Scientist: What is the target, and where does the binder sit?

Colleague: It is a SnoaL-like domain-containing protein from the Hyaloscypha hepaticicola/Rhizoscyphus ericae species complex. The site consists mostly of helices and neighboring loops.

Scientist: The target sequence is: MASANSQTLEAMWEYLSTLNSSSPDSAIHTYTQFFTPTATADLSGMNQPPATSHDTLAAALKALLTYYGHLERKVIAHVEGEEGSVVNAMENRLLIAGEVVEGFKECEVVRFEEGKIKEYLLYCDPAPILAVFAKKAGANT

The starting design, a 66-residue minibinder, is: GSAWKEGDEPDIDVLSKRIEGDKTVRLLRIPKSPNTVYMVLIVDKKTGKSANVFLTEAEAKAYLAQ

Backbone model:
Amino acid sequence: MASANSQTLEAMWEYLSTLNSSSPDSAIHTYTQFFTPTATADLSGMNQPPATSHDTLAAALKALLTYYGHLERKVIAHVEGEEGSVVNAMENRLLIAGEVVEGFKECEVVRFEEGKIKEYLLYCDPAPILAVFAKKAGANT
Amino acid sequence: GSAWKEGDEPDIDVLSKRIEGDKTVRLLRIPKSPNTVYMVLIVDKKTGKSANVFLTEAEAKAYLAQ
Repeated sequence: MASANSQTLEAMWEYLSTLNSSSPDSAIHTYTQFFTPTATADLSGMNQPPATSHDTLAAALKALLTYYGHLERKVIAHVEGEEGSVVNAMENRLLIAGEVVEGFKECEVVRFEEGKIKEYLLYCDPAPILAVFAKKAGANT
Repeated sequence: GSAWKEGDEPDIDVLSKRIEGDKTVRLLRIPKSPNTVYMVLIVDKKTGKSANVFLTEAEAKAYLAQ
């Protein structure tokens, strides 16, 4: 049976998959409720300062959704850590600026407080994402 | 289950382009109402590797004014 914290994380990903660049502010606000009010979160793993509040988290999510869609999550390794922490290595299918990126490798390291996400760390090699931007930017010059 | 549909794509505007040795440096704008993203994309033609820096709108305007 998955832990309650792991179930919360799964619920967050399920909810994220329903969002896009047209989602209303109320839907963005609902996403922030998975997190503690002072949570730190890196949603992209792409050289940005982490969000440190619900307001900055909402802004970070809106920015991500301009180009990012989550198509399919595949957890390939799952570790439960001390104090209810969760680590998932994933190979995800993404829609990046309209182009499918297959097998995108990323790892999340998640700490919880009272059933909400307190710290969300994301690690990835963004090269496959940046390759899409490079391709489309070349076509648009 | 994503809300994005396959085949949906935002516009990507190239606001500036310059060559710095083996690197092509572009400022991109991804205008998706109401959320606009600005990104400096650096592509090294020798290695084929890329890097990026996200900018705020104010930073992008300052970048263009240089």

How do they meet?

Colleague: The binder's four strands lie against target residues including Thr66, Tyr67, Leu130, Phe133 and Ala137. All structures here are computed, and the verdicts on binding come from evaluating those models, not from measurement.

Scientist: The first candidate changes the binder's isoleucine 12 to valine, arginine 26 to isoleucine and phenylalanine 54 to tyrosine. How does it fare?

Colleague: It is predicted to destabilize the complex. Val12 keeps target Lys136 but loses Phe133 and a backbone hydrogen bond to Asn140. Ile26 rests on target Ala137, while Tyr54 hydrogen-bonds to target Tyr67 and leaves Met46. No substitution can be blamed individually, and the starting design remains the incumbent, the best so far.

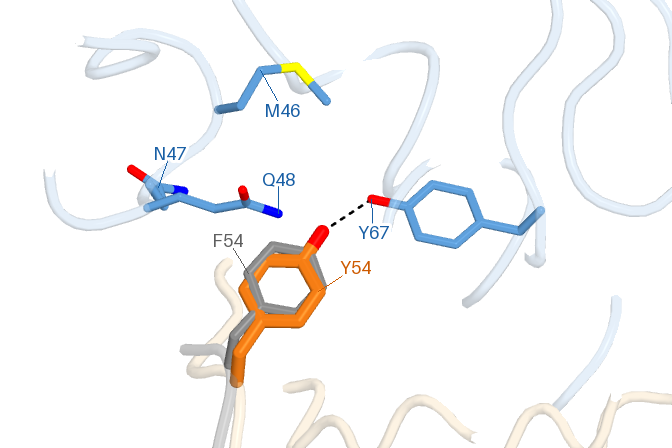
Phenylalanine 54 to tyrosine near target Met46, Gln48 and Tyr67, with the old side chain gray, the new one orange and target residues blue. These views use one predicted model apiece and draw its polar contacts as dashes; a bond that most other predictions lack is treated as absent in the text.

Scientist: What about proline 34 to aspartate?

Colleague: That is predicted to stabilize the complex, making it the new incumbent. This loop proline has no consistent target contact, whereas aspartate forms a salt bridge with target Lys62. The charge pairing probably outweighs binder Ile30's lost contact with target Tyr67.

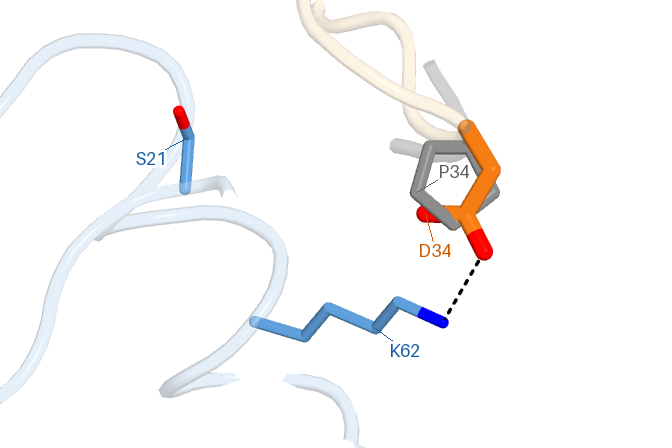
Proline 34 to aspartate, with target Ser21 and Lys62.

Scientist: And asparagine 52 to phenylalanine, in the fourth strand?

Colleague: The prediction is a less stable complex, so Asn52 stays. Asparagine touches target Leu130; phenylalanine also reaches Met46, Asn47 and Pro126, with a backbone hydrogen bond to Asn47. These added contacts leave the loss unexplained.

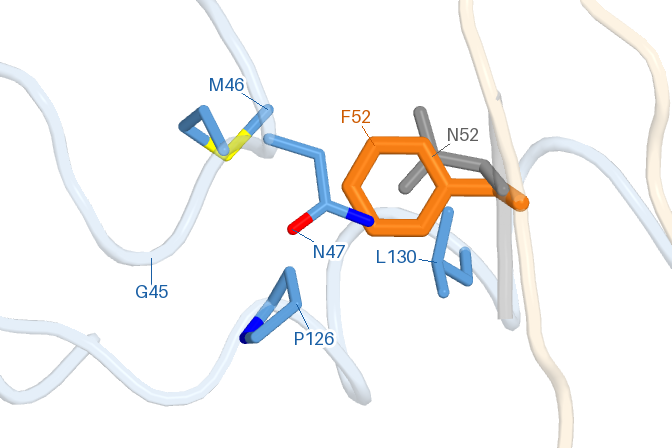
Asparagine 52 to phenylalanine, with target Met46, Asn47, Pro126 and Leu130.

Scientist: Suppose we combine isoleucine 12 to glycine, asparagine 35 to lysine and phenylalanine 54 to tyrosine?

Colleague: They are predicted to destabilize the complex severely, with no reliable binding arrangement. Glycine removes the side chain that meets target Phe133. Lysine replaces a residue hydrogen-bonded to target Thr66 and the Lys62 backbone, and could repel that lysine. Their effects cannot be separated from the tyrosine's.

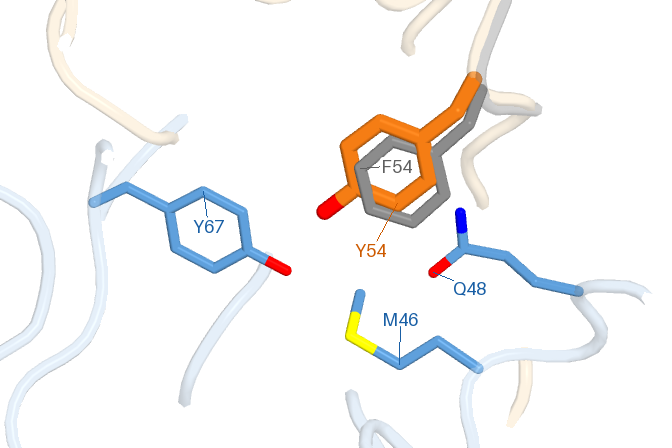
Phenylalanine 54 to tyrosine, overlaid on the incumbent's pose, with target Met46, Gln48 and Tyr67.

Scientist: What does glutamate 6 to isoleucine do?

Colleague: It lowers the predicted stability of the complex and is dropped. Neither residue holds a consistent target contact from this loop, so the interface offers no explanation.

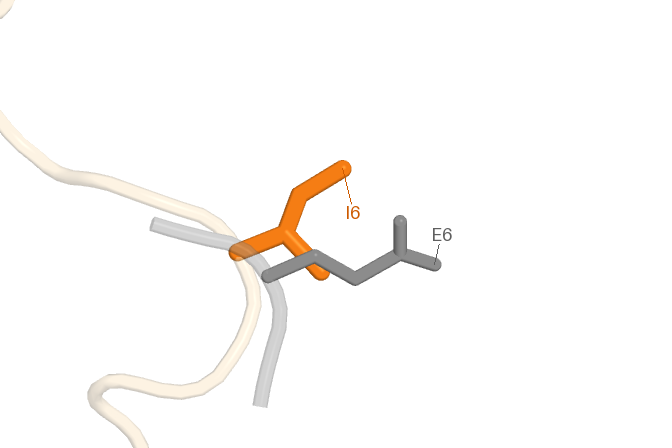
Glutamate 6 to isoleucine, with no target residue near enough to draw.

Scientist: How about isoleucine 12 to methionine?

Colleague: Destabilization is predicted. From the first strand, methionine touches target Lys136 and Ala137 but gives up Phe133 and the Asn140 hydrogen bond. Binder Lys32 also loses its contacts, though others appear elsewhere. Isoleucine's branched shape may fit better against Phe133, and it stays.

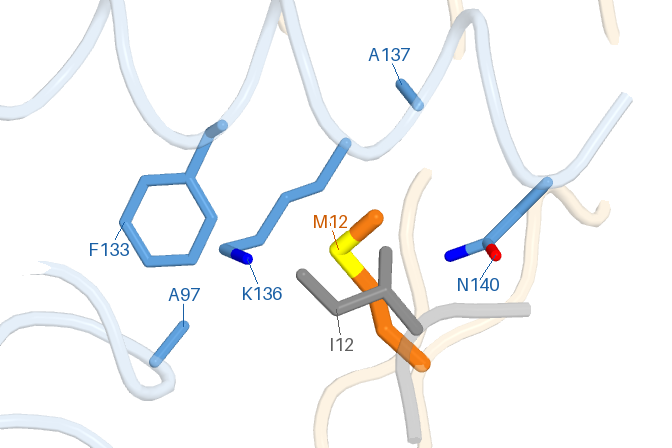
Isoleucine 12 to methionine, with target Phe133, Lys136, Ala137 and Asn140.

Scientist: Take alanine 3 to serine, arginine 26 to histidine and valine 37 to asparagine together. What happens?

Colleague: The complex is predicted to be much less stable. Ser3 loses a backbone hydrogen bond to target Asn20, and His26 meets target Ala137 as binder Leu28 leaves it. In the third strand, Val37 nestles against target Ala63, Thr66 and Tyr67; asparagine hydrogen-bonds to the first two but loses Tyr67. Burying a polar amide may be costly, though its share is uncertain.

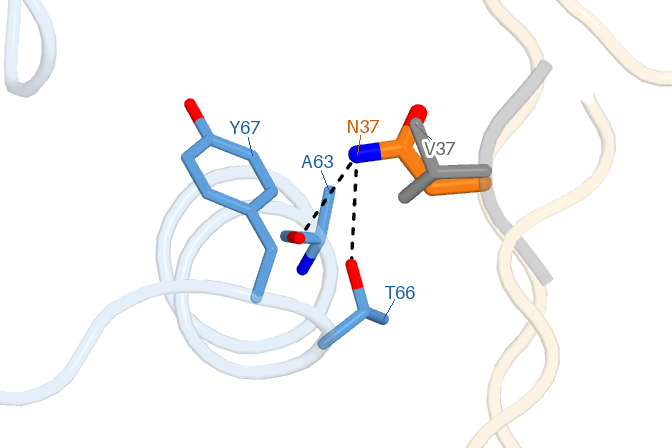
Valine 37 to asparagine, with target Ala63, Thr66 and Tyr67.

Scientist: And leucine 28 to proline?

Colleague: It is predicted to destabilize the complex greatly, leaving no trustworthy placement. Leu28 lies in the second strand against target Phe133 and Ala137. Proline lacks both its reach and a backbone hydrogen-bond donor, so it probably disturbs the sheet too.

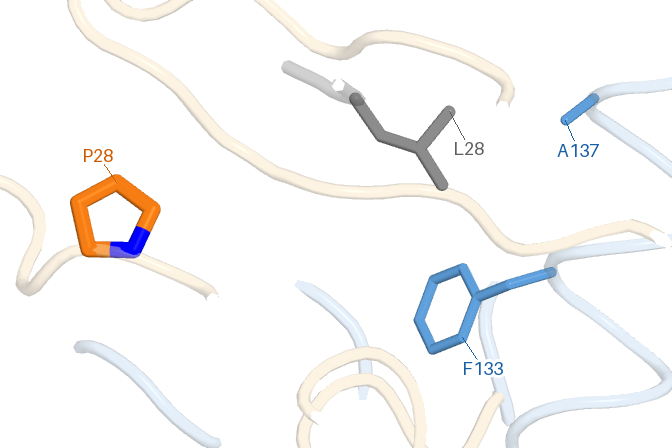
Leucine 28 to proline, overlaid on the incumbent's pose, with target Phe133 and Ala137.

Scientist: What comes of isoleucine 12 to serine?

Colleague: A large predicted destabilization, again without a dependable docked structure. Small, polar serine presumably cannot replace isoleucine's hydrophobic contact with target Phe133 and the carbon chain of Lys136.

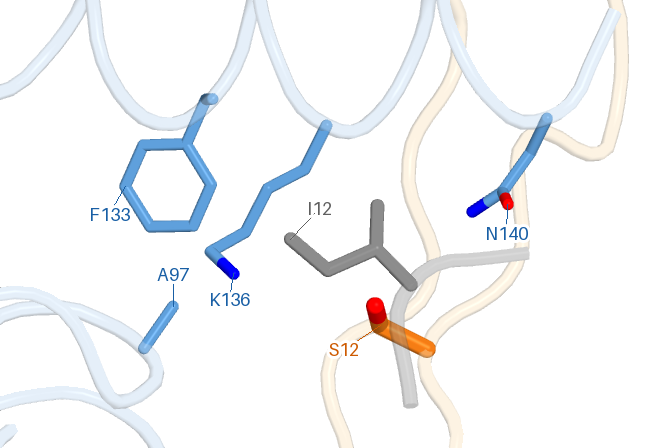
Isoleucine 12 to serine, overlaid on the incumbent's pose, with target Phe133, Lys136 and Asn140.

Scientist: How does a candidate fare with glutamate 9 to isoleucine, aspartate 34 to glutamate and phenylalanine 54 to tyrosine?

Colleague: Predicted stability falls sharply, so the incumbent stands. Ile9 touches target Gly98 but removes a negative charge near Lys136. Glu34 only grazes target Lys62, losing the salt bridge despite keeping the charge. Tyr54 again trades target Met46 for a hydrogen bond to Tyr67. Any of these could contribute.

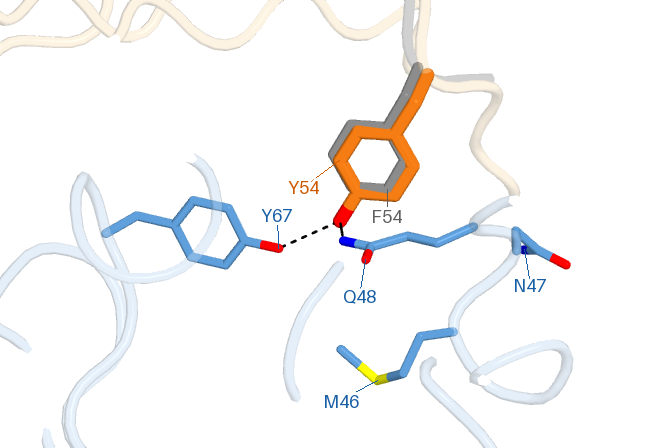
Phenylalanine 54 to tyrosine, with target Met46, Asn47, Gln48 and Tyr67.

Scientist: What about arginine 26 to glutamine?

Colleague: This substitution is predicted to stabilize the complex and joins Asp34 in the incumbent. From the second strand, arginine only brushes the target's tail. Glutamine hydrogen-bonds to the target's Ala137 backbone and rests against Ala139, while binder Lys17 and Val43 newly engage target Gly138 and Ala139, respectively. The shorter, neutral amide seems to let that tail settle against the sheet.

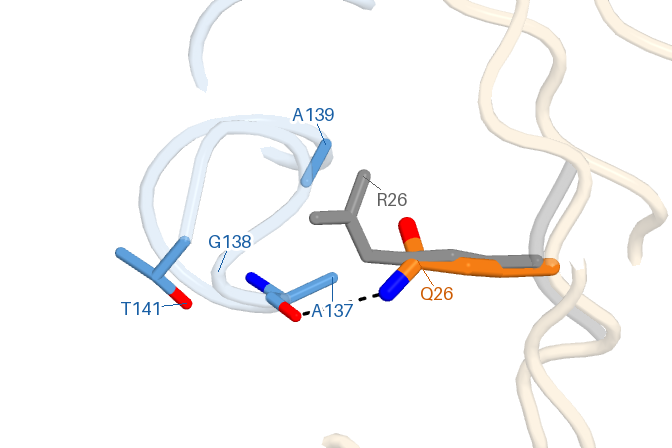
Arginine 26 to glutamine, with target Ala137, Gly138, Ala139 and Thr141.

Scientist: And asparagine 52 to phenylalanine on this incumbent?

Colleague: Here too it is predicted to destabilize the complex. The ring makes the same extra contacts around target Met46 and Pro126, and binder Trp4 gains a hydrogen bond to the target's Leu19 backbone. Evidently more contact need not mean a better design.

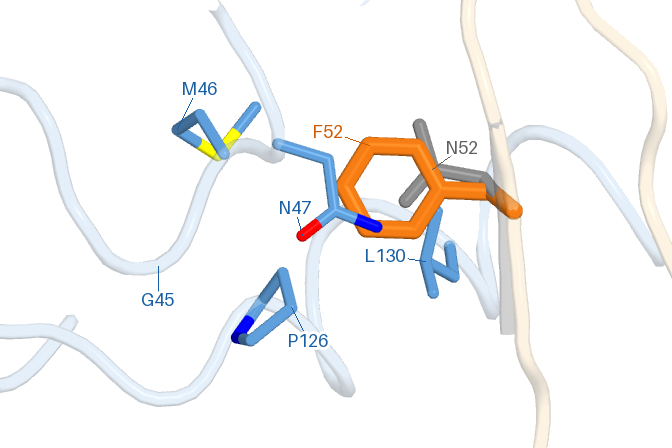
Asparagine 52 to phenylalanine, with target Gly45, Met46, Asn47, Pro126 and Leu130.

Scientist: What happens with glycine 1 to asparagine, serine 33 to aspartate and alanine 51 to serine?

Colleague: Predicted stability is essentially unchanged, and the incumbent is retained. Binder positions 1 and 51 still only skim target Ser17 and Leu130. Asp33 turns a faint loop contact into hydrogen bonds with target Ser21 and the Ser22 backbone, without a net benefit in this combination.

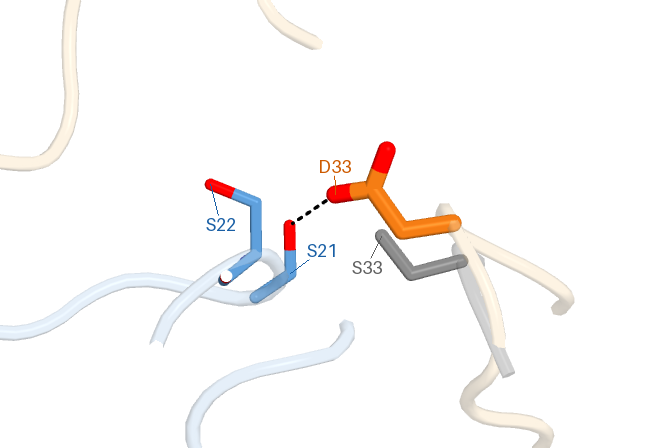
Serine 33 to aspartate, with target Ser21 and Ser22.

Scientist: How does leucine 28 to phenylalanine turn out?

Colleague: It is predicted to destabilize the complex strongly. The ring touches target Phe133 as well as Ala137, where the incumbent's leucine reaches only Ala137. Despite gains elsewhere, binder Lys17 and Gln26 lose their hydrogen bonds to the target's tail, suggesting that the extra bulk displaces it. Leucine stays.

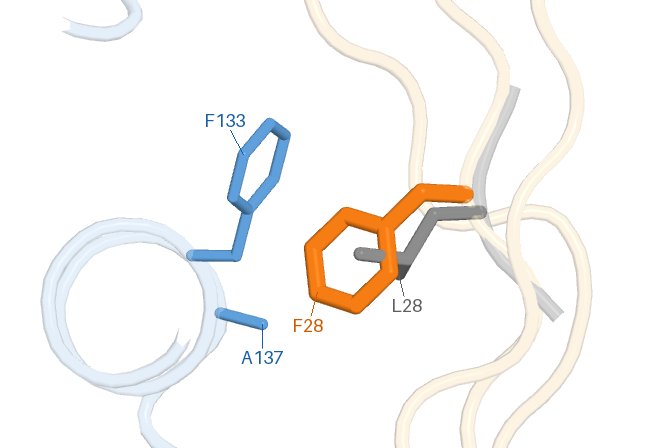
Leucine 28 to phenylalanine, with target Phe133 and Ala137.

Scientist: And valine 14 to tryptophan, aspartate 34 to glutamine and methionine 39 to tryptophan?

Colleague: The models predict a far less stable complex and give no credible binding position. Val14 and Met39 sit against target Ala137 and Phe133, where tryptophans might not fit, and glutamine cannot form the salt bridge to target Lys62. Which matters most is unresolved.

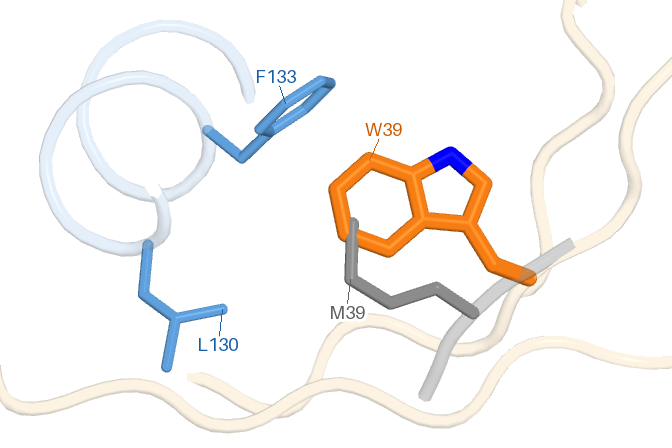
Methionine 39 to tryptophan, overlaid on the incumbent's pose, with target Leu130 and Phe133.

Scientist: What about tryptophan 4 to phenylalanine, proline 31 to threonine and serine 33 to aspartate?

Colleague: Together they are predicted to stabilize the complex, and all are kept. Asp33 again hydrogen-bonds to target Ser21 and Ser22, and binder Leu28 regains target Phe133. Thr31, like proline, hardly reaches target Thr66. Phe4 gives up tryptophan's contacts with target Asn20, Tyr68 and Gly69 and merely grazes Leu95. Asp33 also appears in the neutral combination, so no single substitution earns the credit.

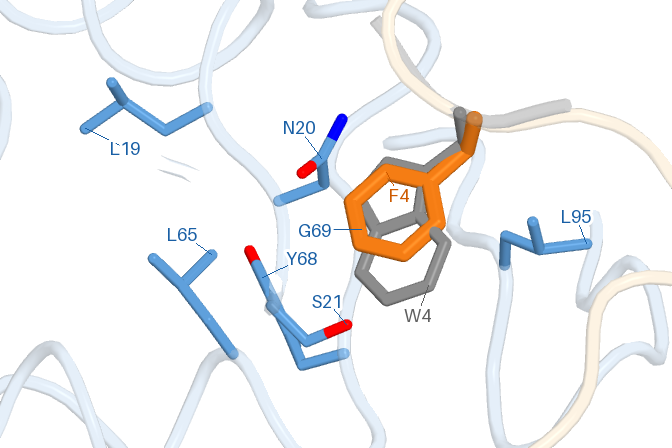
Tryptophan 4 to phenylalanine, with target Asn20, Tyr68, Gly69 and Leu95.

Scientist: Which design is best overall?

Colleague: That one, carrying Phe4, Gln26, Thr31, Asp33 and Asp34. Its complex is confidently modelled and predicted to be far more stable than the starting one.

Its sequence is: GSAFKEGDEPDIDVLSKRIEGDKTVQLLRITKDDNTVYMVLIVDKKTGKSANVFLTEAEAKAYLAQ

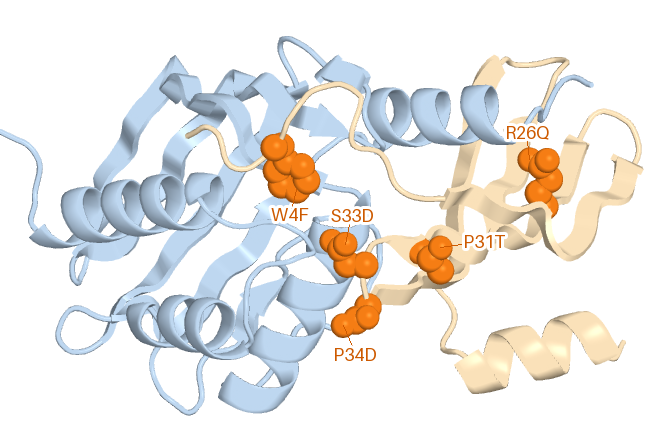
The final complex, with the target pale blue, the binder pale orange and side chains differing from the start as orange spheres.

Scientist: So what does this target want from a binder?

Colleague: The predictions favor medium-sized hydrophobic side chains against the target helix bearing Leu130, Phe133 and Ala137, supplied by binder Ile12, Val14, Leu28, Ile30, Met39 and Leu41. Binder Val37 covers target Ala63 and Thr66, and Phe54 covers target Met46, Gln48 and Tyr67.

Around that core, they favor polar partners: binder Gln26 and Lys17 for the backbone of the target's tail, and binder Asp33 for target Ser21 and Ser22, though its separate benefit is unproven. Aspartate at binder position 34 is favored too, although its salt bridge to target Lys62 is not a steady contact in the final model.

They argue against serine or methionine at binder position 12, proline or phenylalanine at 28, phenylalanine at 52 and isoleucine at 6. Tyrosine at 54 is doubtful, appearing only in combinations predicted to destabilize the complex.